Scientist: A histidine sits on a strand of our target, Recombination protein U from Mollyvirus, beside a patch of hydrophobic side chains. A 63-residue minibinder is modelled against that surface.

The target sequence is: MAMEGAKYGKKREGEVKPQLAKIFEKEGFVFHELPDTFRARGVRMPAQPSDFIVFFEAMSGFYLEFKVASDENRWTNNGLQKKQWETICDCKRTGAMYFVLIECTQNKCWYLTPGNFLHDFEEENKTKSINWKHFKEFQIDSLTQIPDKVFETVSANEANTSSKGV

The starting binder is: MSKKKEKVVRKYEGLRLFLHGQAIKLSGGKSPEELAERLKSIDAYLDSWFDEKWEEVEEEERQ

Predicted starting complex, target first:
């Protein structure tokens, strides 16, 4: 690791954000960064559910969080802020979609991880720690694969439930 | 109204519908007061966002 973890993570967010915007907007999505607590003209904003929202139609979309993880062996749910974790739990309960895009520096790959997976693993195993071997099915080789991966998840959910909110 | 201003309005409407819809969807089991506060926060953000983007377009069109 060539840089401090928090400093590197902030740098990577700045590099990845415009790439995500271009990728999603090319596919017809609205990609929008949510404000932090002091951006809205001095209006104090509450903690936000995620870094980004992404939606195709007014009522269809998902939350997207980006994280850089540098641990050799595992992810930890402690890497998520309280509001982010609460939103993952709310999405699990309601059927809304939440993805955590993880850049794993040790494996030099990306995981487009459903929030439901993080939630269910912690519930079933009573641990916040998840070995990278459990993320294999979420691995993507490039950010350009993200829209197709999301569409696959949406299609699978629709086939299983035959229902959507709204 | 210019086409650029129409785009700002259309994006504002999409953001409002999505953010309000999600807040309502996720409010099950939570107090009506908590939902009302979240909707107020969303609207405050959207008003600030709209004013900023509208002013950006007006500045560009004065150039």
């Amino acid at each position: 690791m060539a840089m401090e973890g928090a400093k590197y993570g902030k740098k990577r967010e700045g590099e990845v954000k415009p790439q995500l915007a271009k990728i999603f907007e090319k596919e017809g999505f609205v990609f929008h960064e949510l404000p932090d607590t002091f951006r809205a003209r001095g209006v104090r904003m509450p903690a936000q559910p995620s870094d980004f929202i992404v939606f195709f139609e007014a009522m269809s979309g998902f939350y997207l969080e980006f994280k850089v993880a540098s641990d050799e062996n595992r992810w930890t749910n402690n890497g998520l802020q309280k509001k982010q974790w609460e939103t993952i739990c709310d999405c699990k309960r309601t059927g809304a979609m939440y993805f955590v895009l993880i850049e794993c520096t040790q494996n030099k790959c990306w995981y487009l991880t459903p929030g439901n997976f993080l939630h269910d693993f912690e519930e079933e195993n009573k641990t916040k720690s998840i070995n990278w071997k459990h993320f294999k099915e979420f691995q993507i080789d490039s950010l350009t694969q993200i829209p197709d991966k999301v569409f696959e998840t949406v299609s699978a959910n629709e086939a299983n439930t035959s229902s959507k909110g709204v | 109204m210019s086409k650029k201003k129409e785009k700002v309005v259309r994006k504002y409407e999409g953001l409002r519908l999505f953010l309000h819809g999600q807040a309502i969807k996720l409010s099950g089991g939570k107090s009506p007061e908590e939902l009302a506060e979240r909707l107020k926060s969303i609207d405050a953000y959207l008003d600030s966002w709209f004013d900023e983007k509208w002013e950006e377009v007006e500045e560009e069109e004065r150039q």

How should I read the comparisons?

Colleague: Every structure is modelled, and every verdict on binding is predicted from that model's interface, not measured. Each design adds binder mutations to the working design, the best so far, and is compared with it.

Scientist: What does W49L+D51Y do in helix 2?

Colleague: It is predicted to bind far worse. Originally W49 rests against the target's histidine, H32, and D51 forms a salt bridge with target R41. The mutant has no reliable placement. Losing either the broad ring or the charge could matter, but this design cannot separate them.

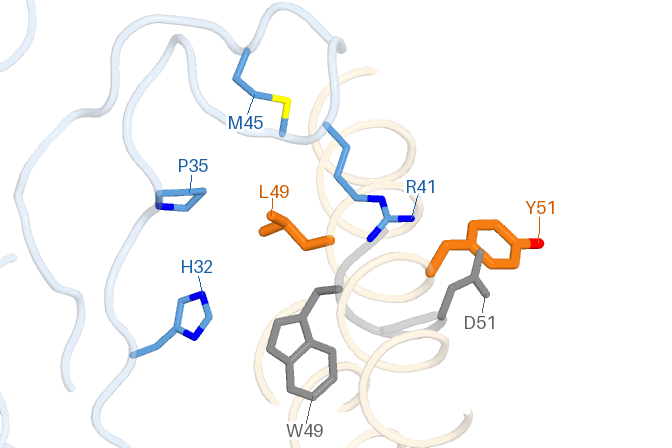
W49L+D51Y, with old side chains gray, new ones orange, and target H32, P35, R41 and M45 blue. Throughout, dashed lines are the polar contacts of just the one model drawn; the text follows the consensus of the predictions, so the two can differ.

Scientist: And F18L, in helix 1?

Colleague: Predicted binding is far worse. F18 lies against target I53, F55 and G61, and with leucine the binder cannot be placed with confidence. Leucine is hydrophobic too, so the patch probably needs the ring's size or flat shape.

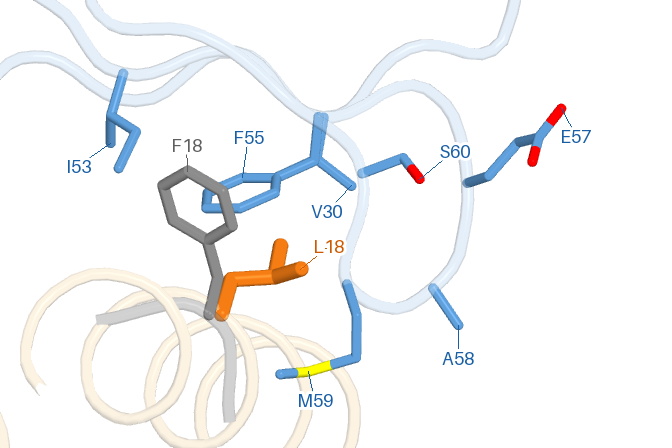
F18L with target V30, I53, F55 and A58.

Scientist: What about its neighbor, L17D?

Colleague: That is predicted to bind better, and becomes the working design. L17 touches target A58, whereas the aspartate makes no consistent contact here. The contacts don't explain the gain.

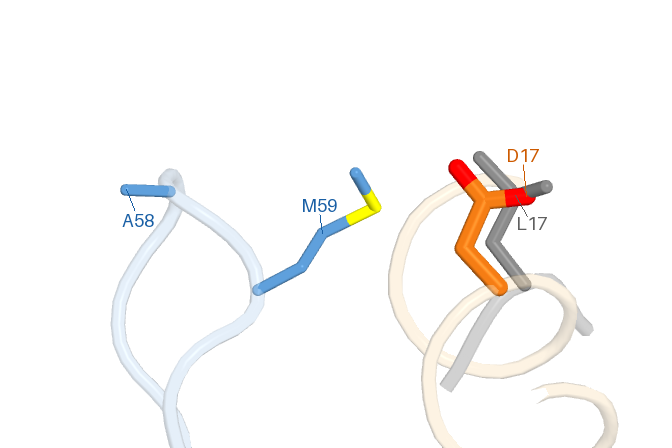
L17D beside target A58 and M59.

Scientist: How does K11F+L19V fare?

Colleague: It is predicted to bind far worse. In helix 1, K11 leans on target H32 and hydrogen-bonds to it, while L19 meets target I53. Phenylalanine cannot make that bond, and valine has less reach. Either could be responsible, and the mutant's position is too uncertain to say more.

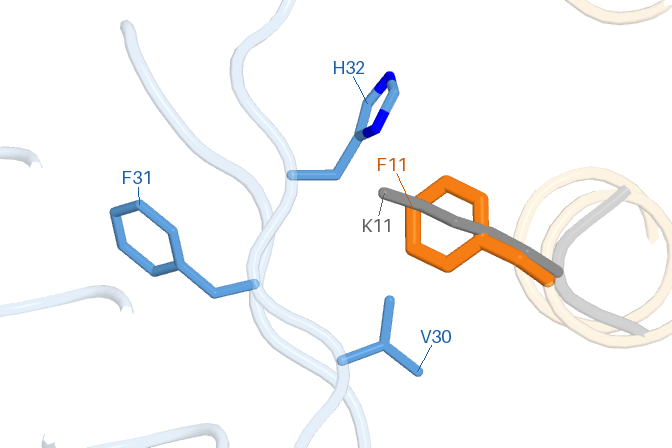
K11F laid onto the earlier design's pose, with target V30, F31 and H32.

Scientist: What happens with S48Y in helix 2?

Colleague: This design is predicted to bind better, so Y48 carries forward. The serine has no lasting partner, while the tyrosine just grazes target V43. A larger side chain may help by reaching that loop, though so light a touch is thin evidence.

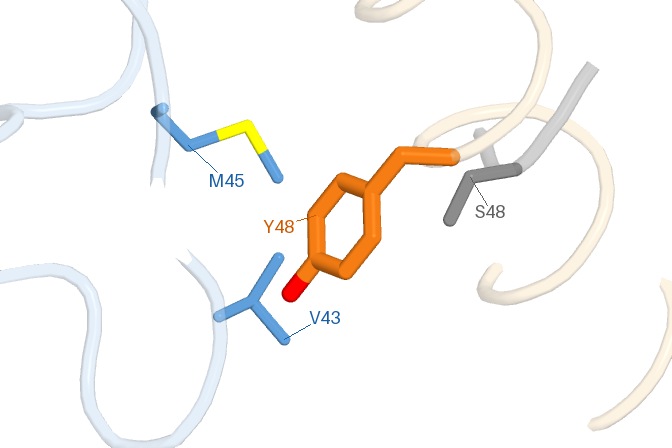
S48Y near target V43 and M45.

Scientist: Suppose we reverse a charge in that helix with R38E?

Colleague: It is predicted to bind about as well, and isn't kept. R38 forms a salt bridge with target D90 but sits near the target's positive K83 and R93. Glutamate pairs with K83 instead, and binder K30 loses its packing against target R93. The gains and losses may cancel.

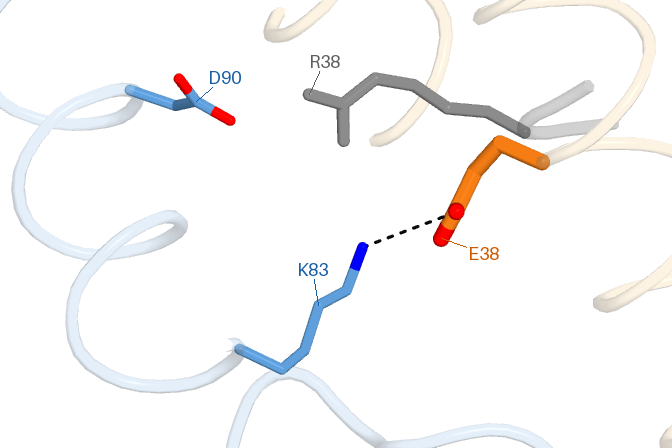
R38E with target K83 and D90.

Scientist: And Q22I+Y45Q, one in each helix?

Colleague: The pair is predicted to bind far worse. Q22 normally lies against target Y63, while Y45 hydrogen-bonds to target H32 and packs against target P35 and M45. No dependable arrangement emerges for the mutant. It gives up an amide at one site and an aromatic ring at the other, so neither can be singled out.

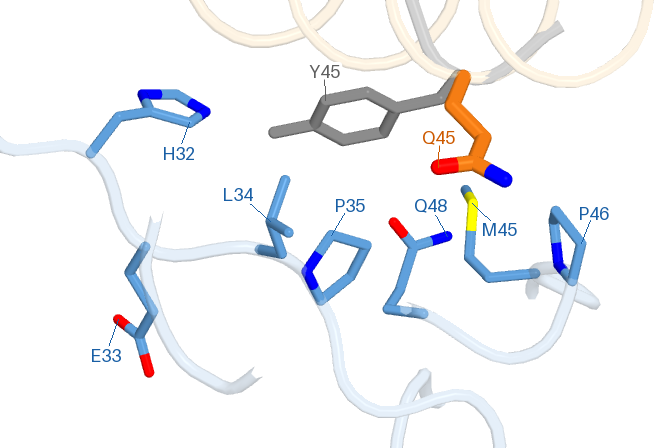
Y45Q laid onto the earlier design's pose, with target H32, L34, P35 and M45.

Scientist: What does F18L do now that D17 and Y48 are present?

Colleague: Again it is predicted to bind far worse. Leucine keeps target F55 and reaches V30, but leaves I53 and G61. Other binder residues adjust: L19 and Q22 gain contacts on this patch, while K11, L15 and K25 lose target V30, F55 and T94, respectively. That suggests the ring helps seat all of helix 1.

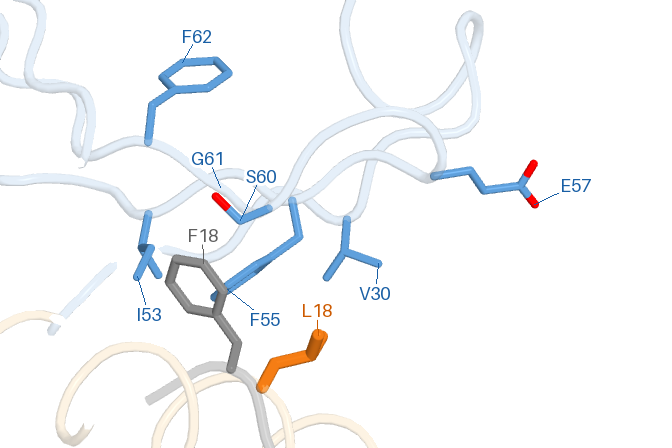
F18L among target V30, I53, F55 and G61.

Scientist: What about G28I+R38E?

Colleague: Together they are predicted to bind better, and both join the working design. Binder position 28, in the loop between the helices, keeps its backbone hydrogen bond to target R93. E38 trades arginine's bridge to target D90 for one to K83, and binder L26 gains contact with target T94. Since R38E alone is neutral, G28I seems to contribute, by itself or in combination, perhaps by making the loop less flexible.

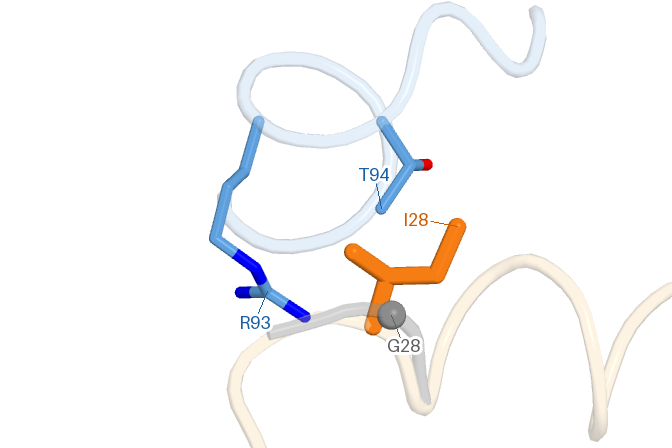
G28I beside target R93 and T94.

Scientist: How does Y45Q+W49T compare?

Colleague: It is predicted to bind far worse. Q45 still touches target P35 and M45 and finds a hydrogen bond to target Q48, but loses L34 and the bond to H32. T49 meets target P35 instead of H32, and binder K11 also stops packing against H32. Uncovering that histidine is a plausible cause, though each mutation's share is unknown.

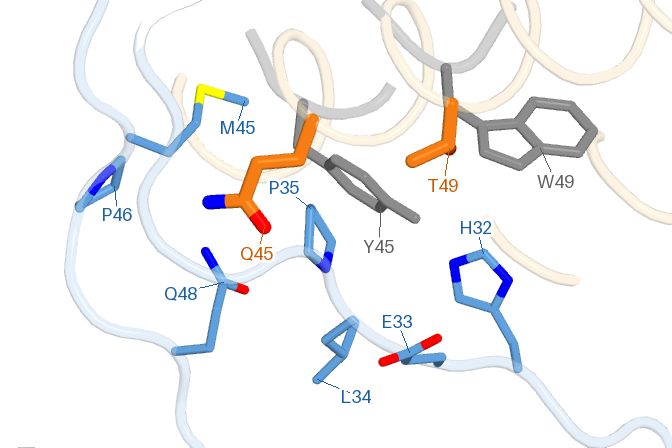
Y45Q+W49T with target H32, L34, P35, M45 and Q48.

Scientist: And S41I, also in helix 2?

Colleague: Predicted binding is essentially unchanged, so serine stays. Isoleucine keeps the contact with target P46 and adds target M45. Binder Y45 also reaches target F38, and binder D47 forms a salt bridge with target R41. Why these additions bring no benefit is unclear.

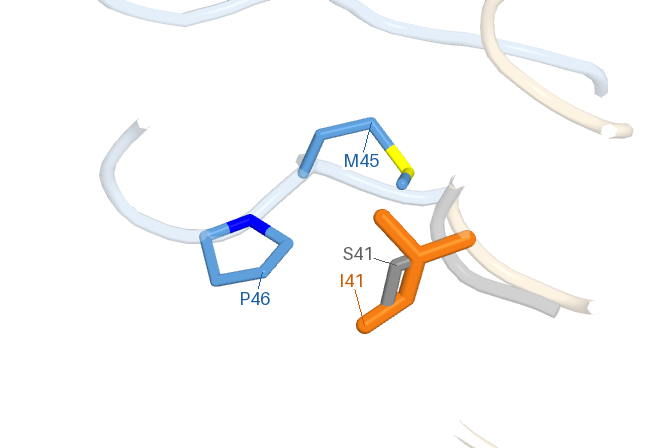
S41I next to target M45 and P46.

Scientist: What does L26Y do in helix 1?

Colleague: That design is predicted to bind far worse. L26 nestles among target Y63, D90, C91 and T94, with its backbone hydrogen-bonded to target R93. With tyrosine, no convincing complex forms in the model. The ring may be too bulky for this pocket.

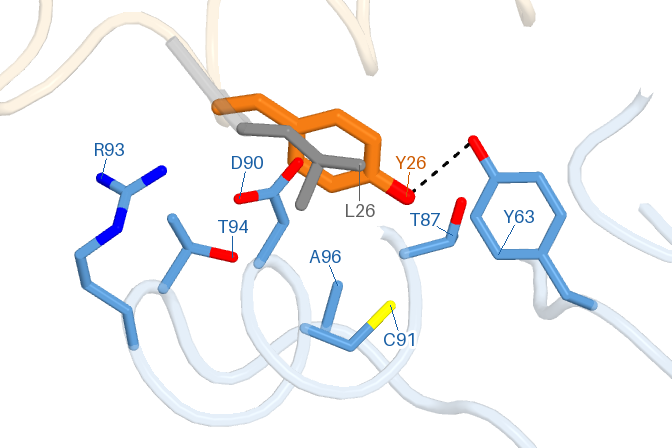
L26Y among target Y63, D90, C91, R93 and T94.

Scientist: And L26D?

Colleague: It too is predicted to bind far worse, with no trustworthy placement. Aspartate would replace leucine's hydrophobic packing with a negative charge beside target D90, probably incurring both repulsion and the cost of shedding water.

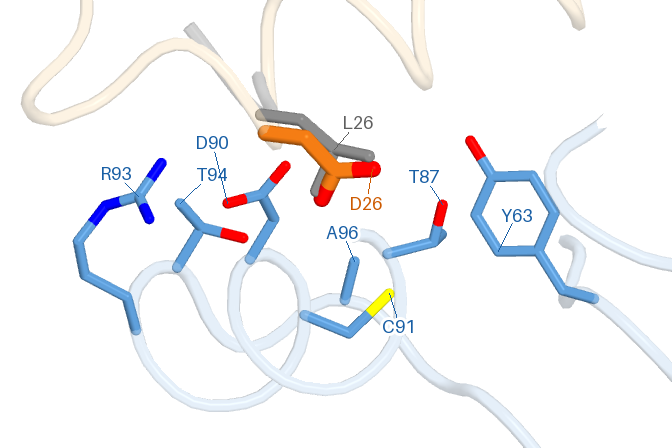
L26D laid onto the earlier design's pose, with target Y63, D90, C91, R93 and T94.

Scientist: What about G21Y in the same helix?

Colleague: It is predicted to bind much the same, and glycine remains. G21 only brushes target M59, while tyrosine lies against both A58 and M59. That target loop apparently has room for a ring but offers little in return.

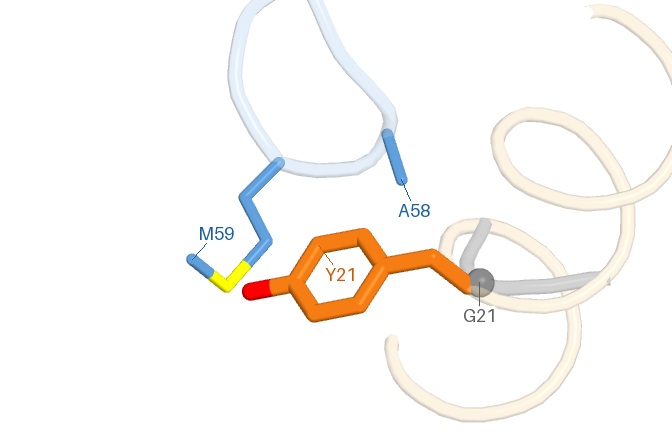
G21Y beside target A58 and M59.

Scientist: How does I28E+E38D fare?

Colleague: This one is predicted to bind worse. The backbone hydrogen bond from binder position 28 to target R93 survives, as does the salt bridge from position 38 to target K83, so the contacts offer no explanation. The shorter aspartate might pair less comfortably, but neither mutation is tested alone.

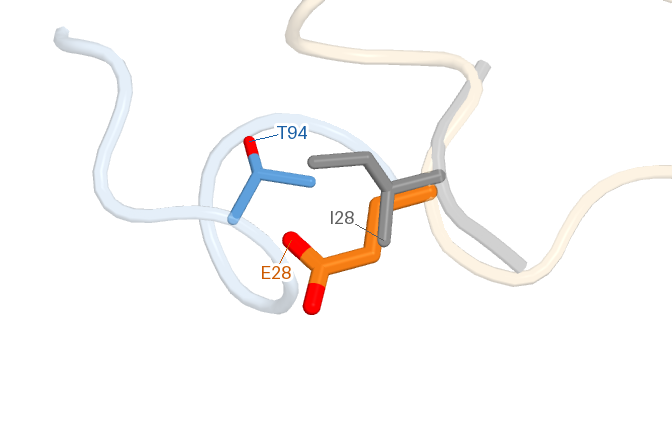
I28E near target T94.

Scientist: What happens with L26F?

Colleague: Predicted binding is far worse. Phenylalanine retains leucine's partners and adds target A96, but binder K25 loses A96 and binder S41 loses target P46. The ring may wedge the surfaces apart, which would fit the tyrosine result.

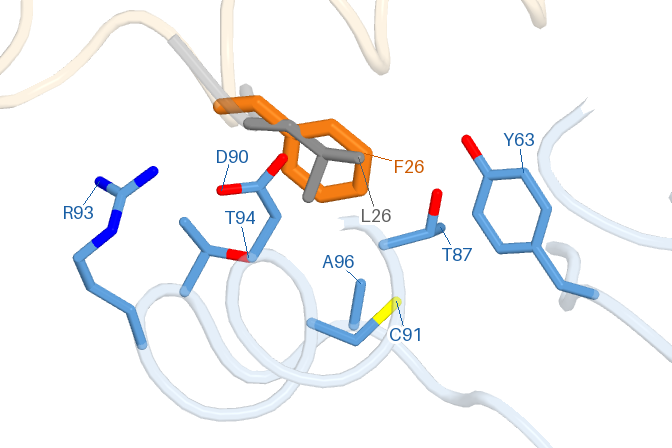
L26F among target Y63, D90, C91, T94 and A96.

Scientist: And F18L with I28 and E38 in place?

Colleague: It is still predicted to bind far worse. Leucine holds target F55 and A58, but again exchanges I53 and G61 for V30. Binder Q22 picks up target I53 and F55, while binder K11 loses its packing with V30 and H32, and binder L15 with F55. The recurring shift supports a need for phenylalanine's shape.

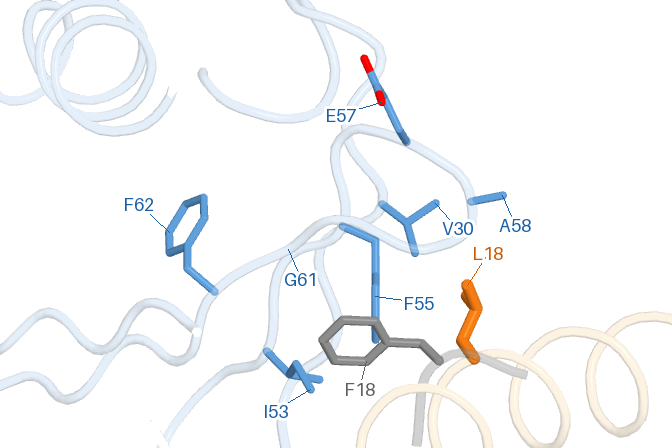
F18L with target V30, I53, F55, A58 and G61.

Scientist: What does I28D do?

Colleague: It is predicted to bind about equally well, so I28 stays. Aspartate makes the same backbone hydrogen bond to target R93. Since such different side chains perform alike, isoleucine's hydrophobicity is unlikely to explain the earlier gain.

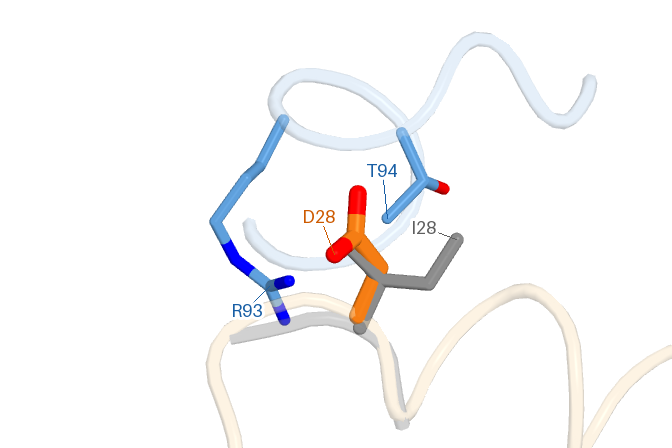
I28D beside target R93 and T94.

Scientist: Which design comes out best overall?

Colleague: The one carrying L17D+G28I+R38E+S48Y. It is predicted to bind far better than the start, and its interface is modelled with confidence. In that complex D17 touches target A58, and Y48 lies against target R41 and M45.

Its sequence is: MSKKKEKVVRKYEGLRDFLHGQAIKLSIGKSPEELAEELKSIDAYLDYWFDEKWEEVEEEERQ

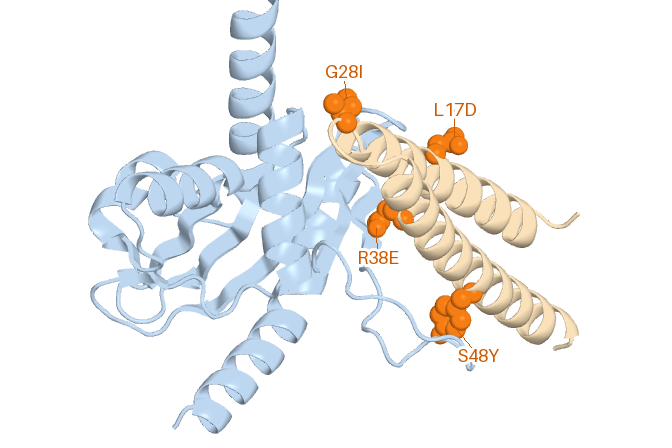
The whole final complex, with the target pale blue, the binder pale orange, and side chains that differ from the start as orange spheres.

Scientist: So what does this target want from a binder?

Colleague: The predictions favor closely fitted hydrophobic side chains on helix 1: phenylalanine at 18 over target I53, F55 and G61, and leucine at 26 in the pocket formed by target Y63, D90, C91 and T94. Around target H32, they favor keeping the binder's aromatic Y45 and W49 and its hydrogen-bonding K11, though that evidence comes from paired mutations, as it does for binder L19 and Q22.

Elsewhere on the binder, they favor aspartate at 17, tyrosine at 48, and isoleucine or aspartate at 28, whose backbone bonds to target R93, alongside glutamate at 38 facing target K83. They argue against leucine at 18, an aromatic ring or negative charge at 26, and removing the rings at 45 and 49 together. Extra contact at 21 or 41 brings no predicted gain, so preserving the fit of the central side chains appears to matter more than touching more of the target.